A tryptophan on a helix near the N-terminus marks this site on an HNH nuclease domain-containing protein from Coriobacteriales. The site also takes in the terminal tail and a short turn between strands. The binder is a 91-residue minibinder.

Target: MIVPRYDWELDALLREQRKRNGHDRAFYNSARWRRLRARVLAEFHGESQYELGLEPSRYVPAETVHHVMHVDEYPGWALSEFALDADGNLIRNLIPLSHAAHDIAHGRFGKNVRAQAALTDEMW

Starting binder: NEDEYNFEIEVNGVKLKFYGSDASDKRFRFIAIMIFAYIKMLENKEELSDEDVEEVKEQLQQAIDYLKKHFPDLDEDAKLLLAMAYYELKQ

Computed backbone of the complex, before any changes:
Amino acid sequence: MIVPRYDWELDALLREQRKRNGHDRAFYNSARWRRLRARVLAEFHGESQYELGLEPSRYVPAETVHHVMHVDEYPGWALSEFALDADGNLIRNLIPLSHAAHDIAHGRFGKNVRAQAALTDEMW
Amino acid sequence: NEDEYNFEIEVNGVKLKFYGSDASDKRFRFIAIMIFAYIKMLENKEELSDEDVEEVKEQLQQAIDYLKKHFPDLDEDAKLLLAMAYYELKQ
């Protein structure tokens, strides 16, 4: 069974960095994130997962790895492939997406200035 | 409004309802939900390896410690949640 580990030290670090800098660019530029992002993309063969689920299914290259548990709200999940969601359910946290699918996922979870800024930083 | 609450959870048939400024705090809610999720995993520990049980207990303890540190004035339902969590830790 997968037991997700919330990283409380990472949580504190990222909250302090955002307080100081106003954004999460240091995290998205970090070697730890870039290595994890590359591994997740390889696991999913570089394919955006949203379009694979459509009827008909479509193959579209991923342009980002999306955090289902947004980094600005749940920094302790930021380096975790699996997480507990807001209802306590085990979910896959890191999802390869095309730019278009990423915008849809952004809109699906609501919009605010901080959330939009975080998603912009997430896109390389 | 005395029936107004921010969220509720149910553990072993016991409904816990959270009100007030702590319950409206997203961090409090998130930690309480994590504690709830780990309790549910331990309620089904027969389906877990011994290693997974110890991992869940470690994660549960960390969440408890964080909640108590950041929200030291817990209401009765939060105290009951922690009592349920401590029970699972000792099993």
């Amino acid at each position: 069974m997968i037991v997700p580990r919330y990283d409380w030290e990472l949580d504190a670090l990222l909250r302090e960095q955002r307080k100081r800098n106003g954004h999460d660019r240091a995290f998205y530029n970090s070697a730890r994130w870039r290595r994890l992002r590359a591994r997740v993309l390889a696991e999913f063969h570089g394919e955006s997962q949203y379009e694979l689920g459509l009827e008909p299914s479509r193959y579209v290259p991923a342009e980002t790895v999306h955090h289902v548990m947004h980094v600005d709200e749940y920094p302790g999940w930021a380096l975790s492939e699996f997480a507990l969601d807001a209802d306590g359910n085990l979910i896959r946290n890191l999802i390869p997406l095309s730019h278009a699918a990423h915008d849809i996922a952004h809109g699906r979870f609501g919009k605010n200035v901080r959330a939009q800024a975080a998603l912009t930083d997430e896109m390389w | 409004n005395e029936d107004e609450y921010n969220f509720e959870i149910e553990v072993n048939g016991v409904k816990l309802k959270f009100y007030g400024s702590d319950a409206s705090d997203k961090r409090f809610r998130f930690i309480a939900i994590m504690i709830f999720a780990y309790i549910k995993m331990l309620e089904n520990k027969e389906e877990l390896s011994d290693e997974d049980v110890e991992e869940v207990k470690e994660q549960l303890q960390q969440a408890i410690d964080y909640l108590k540190k950041h929200f030291p004035d817990l209401d009765e339902d939060a105290k009951l949640l922690l009592a349920m969590a401590y029970y699972e830790l000792k099993q």

All structures here are models, and every verdict on binding is calculated, not measured. Each trial makes replacements in the template, the best binder so far.

The first trial puts phenylalanine in place of Tyr38 on the binder's first helix and isoleucine in place of Val56 on its second. Predicted affinity increases. Phe38 gives up a hydrogen bond to the backbone of target Pro4 but lies against that proline and Leu84, while the larger Ile56 still meets target Val3. Closer nonpolar packing may explain the gain, and both replacements enter the template.

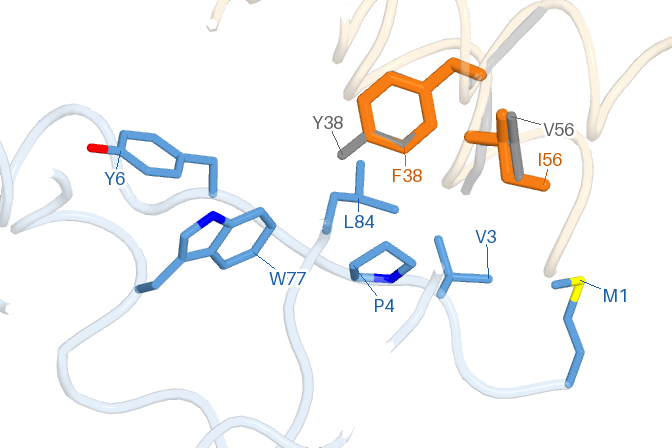
Phe38 and Ile56 near target Val3, Pro4 and Leu84, with old side chains gray, new ones orange and target residues blue. Throughout, dashed lines are the polar contacts of just the one model drawn; the text counts only contacts that most of the models share.

With valine in place of Phe38, predicted binding is sharply reduced. No reliable complex emerges, perhaps because valine is too short to span target Pro4 and Leu84.

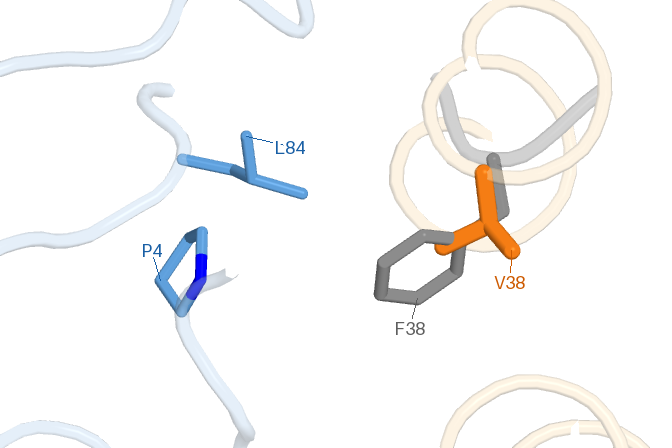
Valine in place of Phe38, with target Pro4 and Leu84.

Valine in place of Lys26, on the first helix, is predicted to be deleterious. Lysine forms a salt bridge with target Glu73, whereas the short, uncharged valine finds no lasting partner.

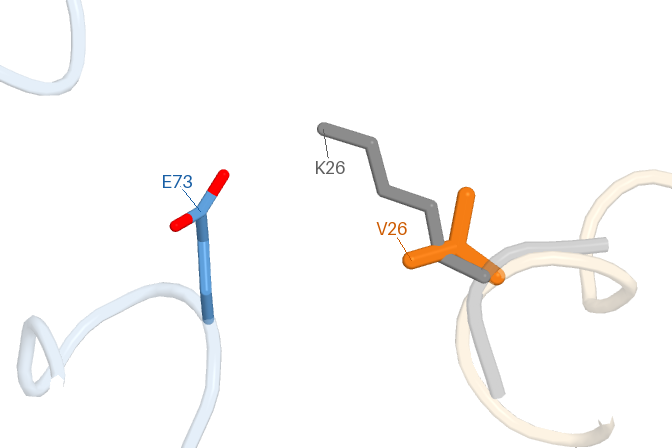
Valine in place of Lys26, with target Glu73.

Next comes tryptophan in place of Gln59, and predicted affinity decreases steeply. Glutamine rests against target Arg5 from the second helix. The variant has no dependable placement, suggesting that the bulky ring does not fit.

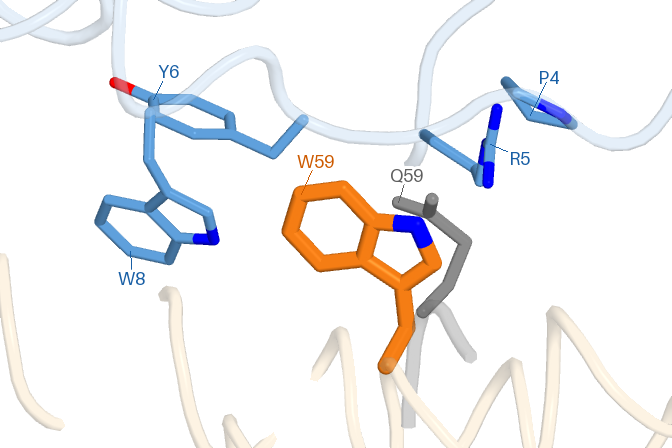
Tryptophan in place of Gln59, with target Arg5, Tyr6 and Trp8.

Threonine in place of Ile33, on the first helix, is computed to be unfavorable. It still touches Asp87 in the target's turn, but packing loosens elsewhere, at target Pro4, Arg5 and Leu84. A new salt bridge from binder Glu58 to target Arg5 apparently cannot compensate.

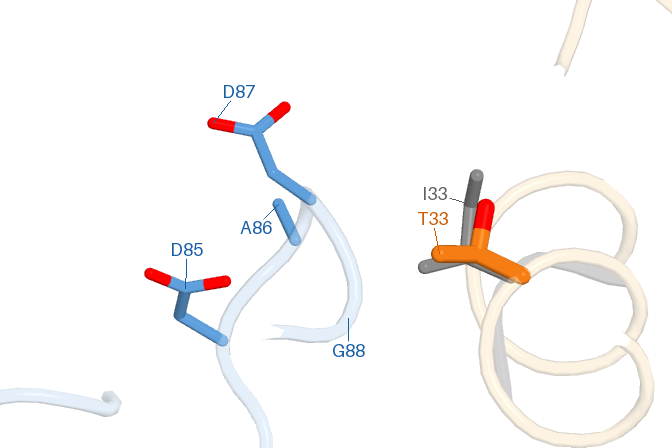
Threonine in place of Ile33, with target Ala86 and Asp87.

A variant with leucine in place of Phe38 and arginine in place of Met41 is predicted to bind far more weakly. The original pair covers target Met1, Pro4 and Leu84, and the new pair yields no trustworthy complex. Losing the ring or bringing charge into this nonpolar patch could be responsible.

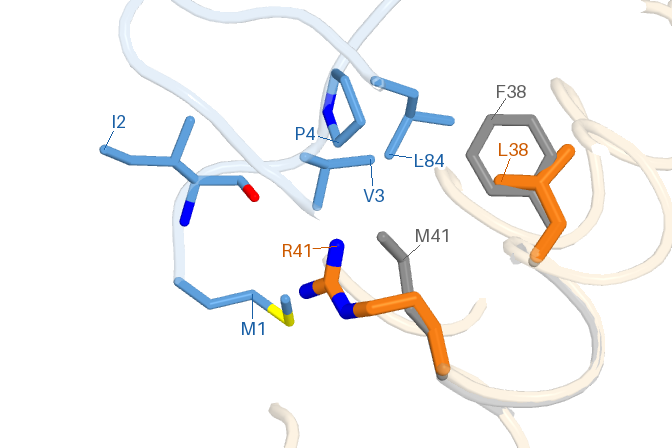
Leu38 and Arg41 overlaid on the template's pose, with target Met1, Pro4 and Leu84.

Valine in place of Met34, together with proline in place of Glu55, greatly reduces predicted binding. Methionine reaches target Tyr6, Trp8 and Leu84, and glutamate pairs with target Arg5. The variant cannot be placed with confidence; valine's short reach and proline's tendency to break helices are both plausible causes.

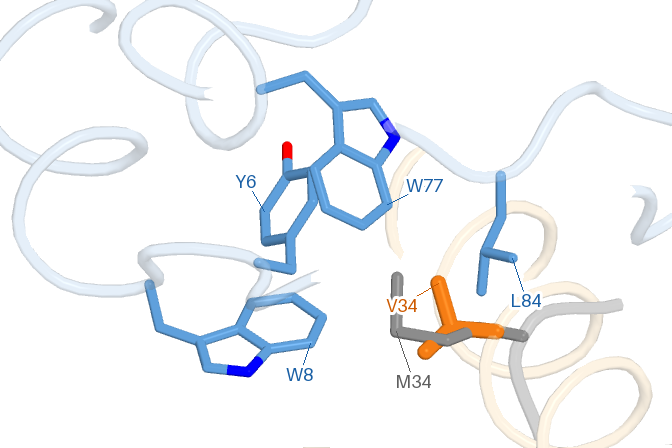
Valine in place of Met34, with target Tyr6, Trp8 and Leu84.

With arginine in place of Lys40, on the first helix, predicted binding is improved. Lysine has no stable partner, but arginine hydrogen-bonds to the backbone of target Gly88. Its longer reach and broad donor group seem suited to the turn, and Arg40 joins the template.

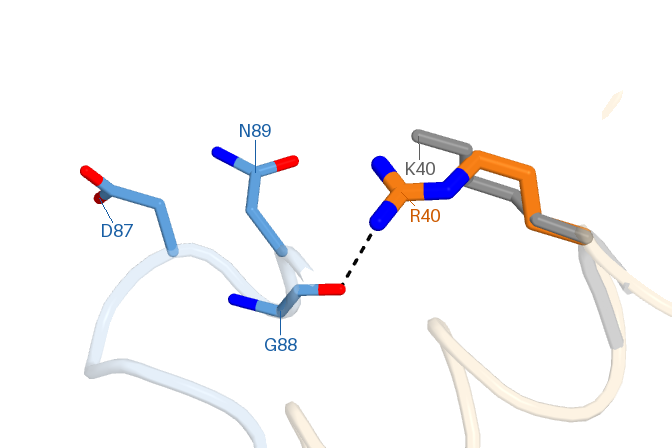
Arginine in place of Lys40, with target Asp87, Gly88 and Asn89.

Alanine in place of Arg27 is predicted to be strongly deleterious. This first-helix arginine forms a salt bridge with target Asp11 and leans on the like-charged Arg15. Alanine can do neither, and the modelled binding mode becomes uncertain.

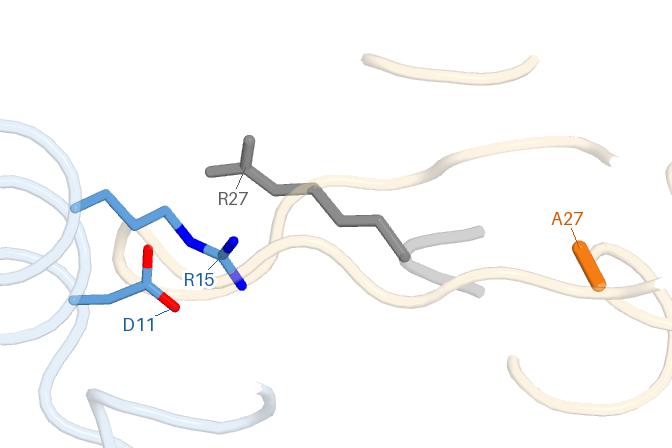
Alanine in place of Arg27, overlaid on the template's pose, with target Asp11 and Arg15.

For glutamate in place of Ala37, predicted affinity decreases markedly. The first-helix alanine sits against target Leu84 and Gly88, probably leaving no room for a long, charged side chain, and no convincing complex forms.

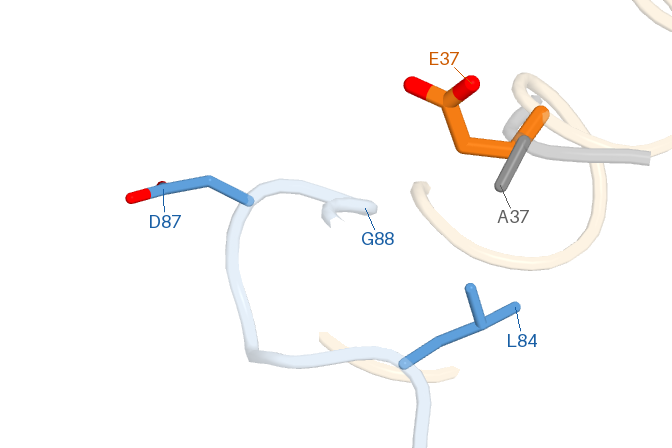
Glutamate in place of Ala37, with target Leu84, Asp87 and Gly88.

With glycine in place of Ala37, the design is predicted to bind more tightly. Glycine only grazes target Leu84 and Gly88, but binder Arg40 adds hydrogen bonds to target Asn89 and the Asp87 backbone, and binder Met41 trades target Met1 for Leu90. Removing the methyl may let the helix settle nearer the turn, outweighing lost packing on target Arg15 and Trp77. Gly37 is carried forward.

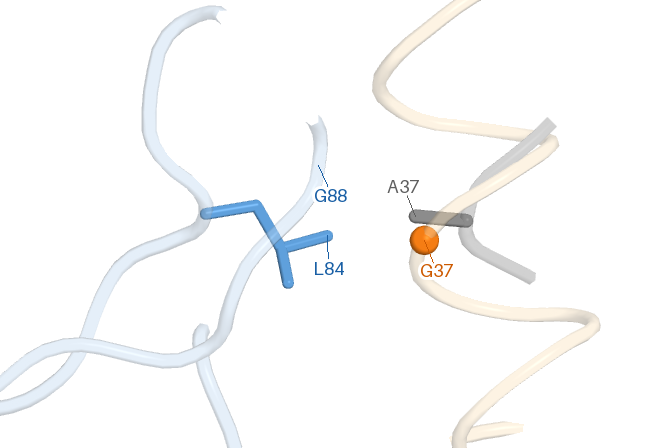
Glycine in place of Ala37, with target Leu84 and Gly88.

Threonine in place of Ile31 and asparagine in place of Gln62 leave predicted binding essentially unchanged. Thr31 keeps the contact with target Trp8, and position 62 is marginal either way. Binder Arg27 loses its salt bridge without evident net cost. The template stands.

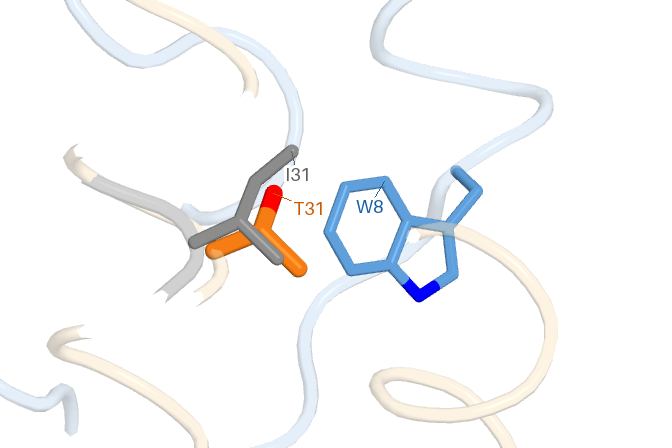
Threonine in place of Ile31, with target Trp8.

Phenylalanine in place of Arg27, combined with aspartate in place of Phe30, is predicted to be neutral. The salt bridge to target Asp11 goes, as does most packing on target Tyr6 and Tyr74. The contacts do not explain this tolerance, but Arg27 is evidently not always required. Neither replacement is kept.

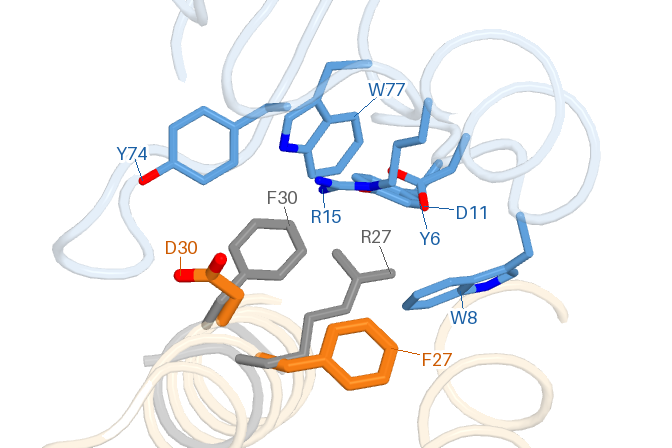
Phe27 and Asp30, with target Tyr6, Asp11, Arg15 and Tyr74.

Threonine in place of Ile33 with tyrosine in place of Phe38 is computed to be highly unfavorable. Tyrosine regains its hydrogen bond to target Pro4, but threonine only skims the turn. The binder shifts, losing contacts with target Ile2, Tyr6 and Leu90.

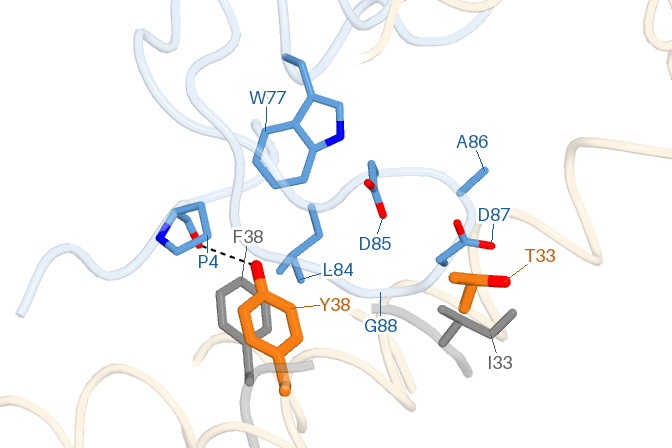
Thr33 and Tyr38, with target Pro4, Leu84, Ala86 and Asp87.

With glutamine in place of Met34 and leucine in place of Ala63, predicted affinity decreases greatly. Gln34 meets target Leu84 instead of Tyr6 and Trp8, and Leu63 loses alanine's faint contact with Trp8. New hydrogen bonds to the target's tail seem poor payment for this and for lost packing on target Pro4 and Leu90.

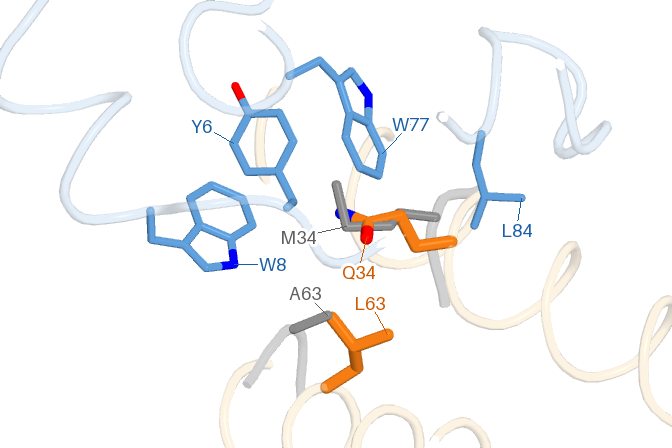
Gln34 and Leu63, with target Tyr6, Trp8 and Leu84.

Tyrosine in place of Phe38, on its own, is predicted to be neutral, and Phe38 stays. The ring still covers target Pro4 and Leu84, while the added backbone hydrogen bond brings no clear benefit. This points to Thr33 as the main liability in their earlier pairing, and hints that Ile56 drove the first gain, although the template has since changed.

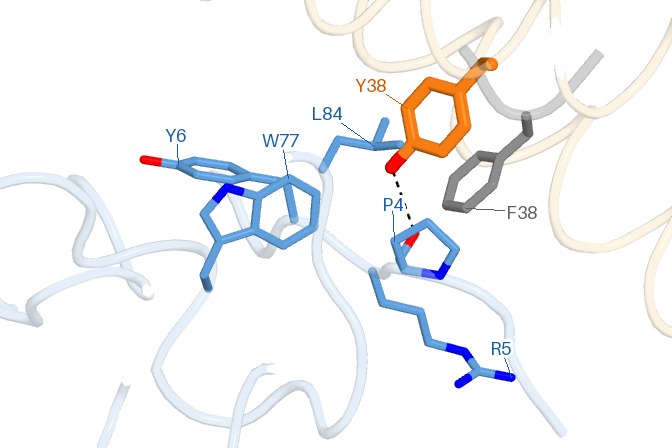
Tyrosine in place of Phe38, with target Pro4 and Leu84.

The design with leucine in place of Arg27 and threonine in place of Ile33 is predicted to bind much more weakly. Leucine holds no target residue, and threonine leaves target Asp87 to hydrogen-bond with Tyr74. Binder Arg40 also releases target Gly88, so a disturbed hold on the turn may contribute.

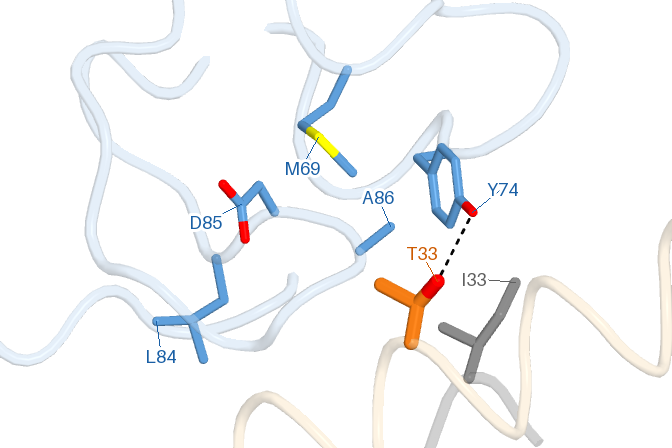
Threonine in place of Ile33, the old binder overlaid on the new pose, with target Tyr74 and Ala86.

Isoleucine in place of Ala63 and arginine in place of Tyr66, both on the second helix, reduce predicted binding severely. Arg66 still meets target Trp8, but Ile63 does not, and binder contacts with target Pro4 and Asp11 disappear. Extra bulk or the lost aromatic ring may unsettle the interface.

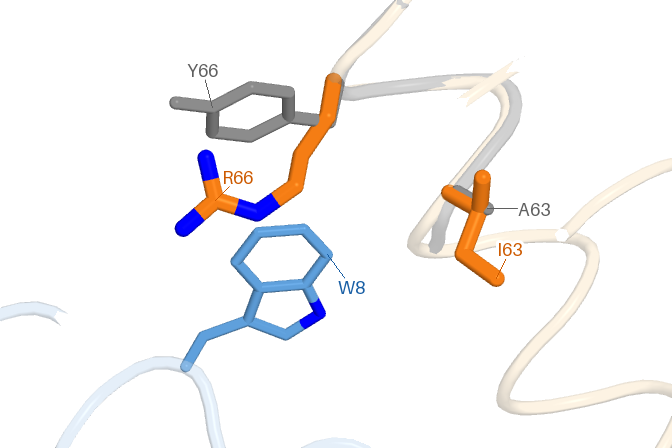
Ile63 and Arg66, the old binder overlaid on the new pose, with target Trp8.

The best design overall carries Gly37, Phe38, Arg40 and Ile56. Its interface is confidently modelled, and it is predicted to bind far more tightly than the starting binder.

Final binder: NEDEYNFEIEVNGVKLKFYGSDASDKRFRFIAIMIFGFIRMLENKEELSDEDVEEIKEQLQQAIDYLKKHFPDLDEDAKLLLAMAYYELKQ

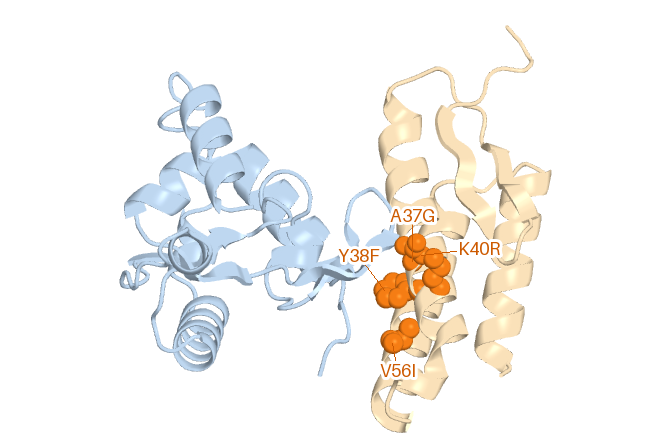
The final complex, with the target pale blue, the binder pale orange and side chains that differ from the start as orange spheres.

The predictions favor a binder that fits closely against the target's turn and covers its tail with nonpolar side chains. At the turn, that means glycine at binder position 37, arginine at 40 to donate hydrogen bonds, and isoleucine at 33. Position 38 needs an aromatic ring, phenylalanine or tyrosine, over target Pro4 and Leu84. Binder Met34, Met41, Ile56 and Tyr66 complete the packing, though none was tested alone.

Among the binder's polar residues, the models favor keeping Gln59, Lys26 (although its salt bridge is not seen in the final complex) and Arg27, whose loss is tolerated only alongside Asp30 in these trials. They disfavor glutamate at 37, valine at 38, threonine at 33 and tryptophan at 59. Proline in the second helix and larger residues at 63 are also suspect, on the weaker evidence of paired replacements.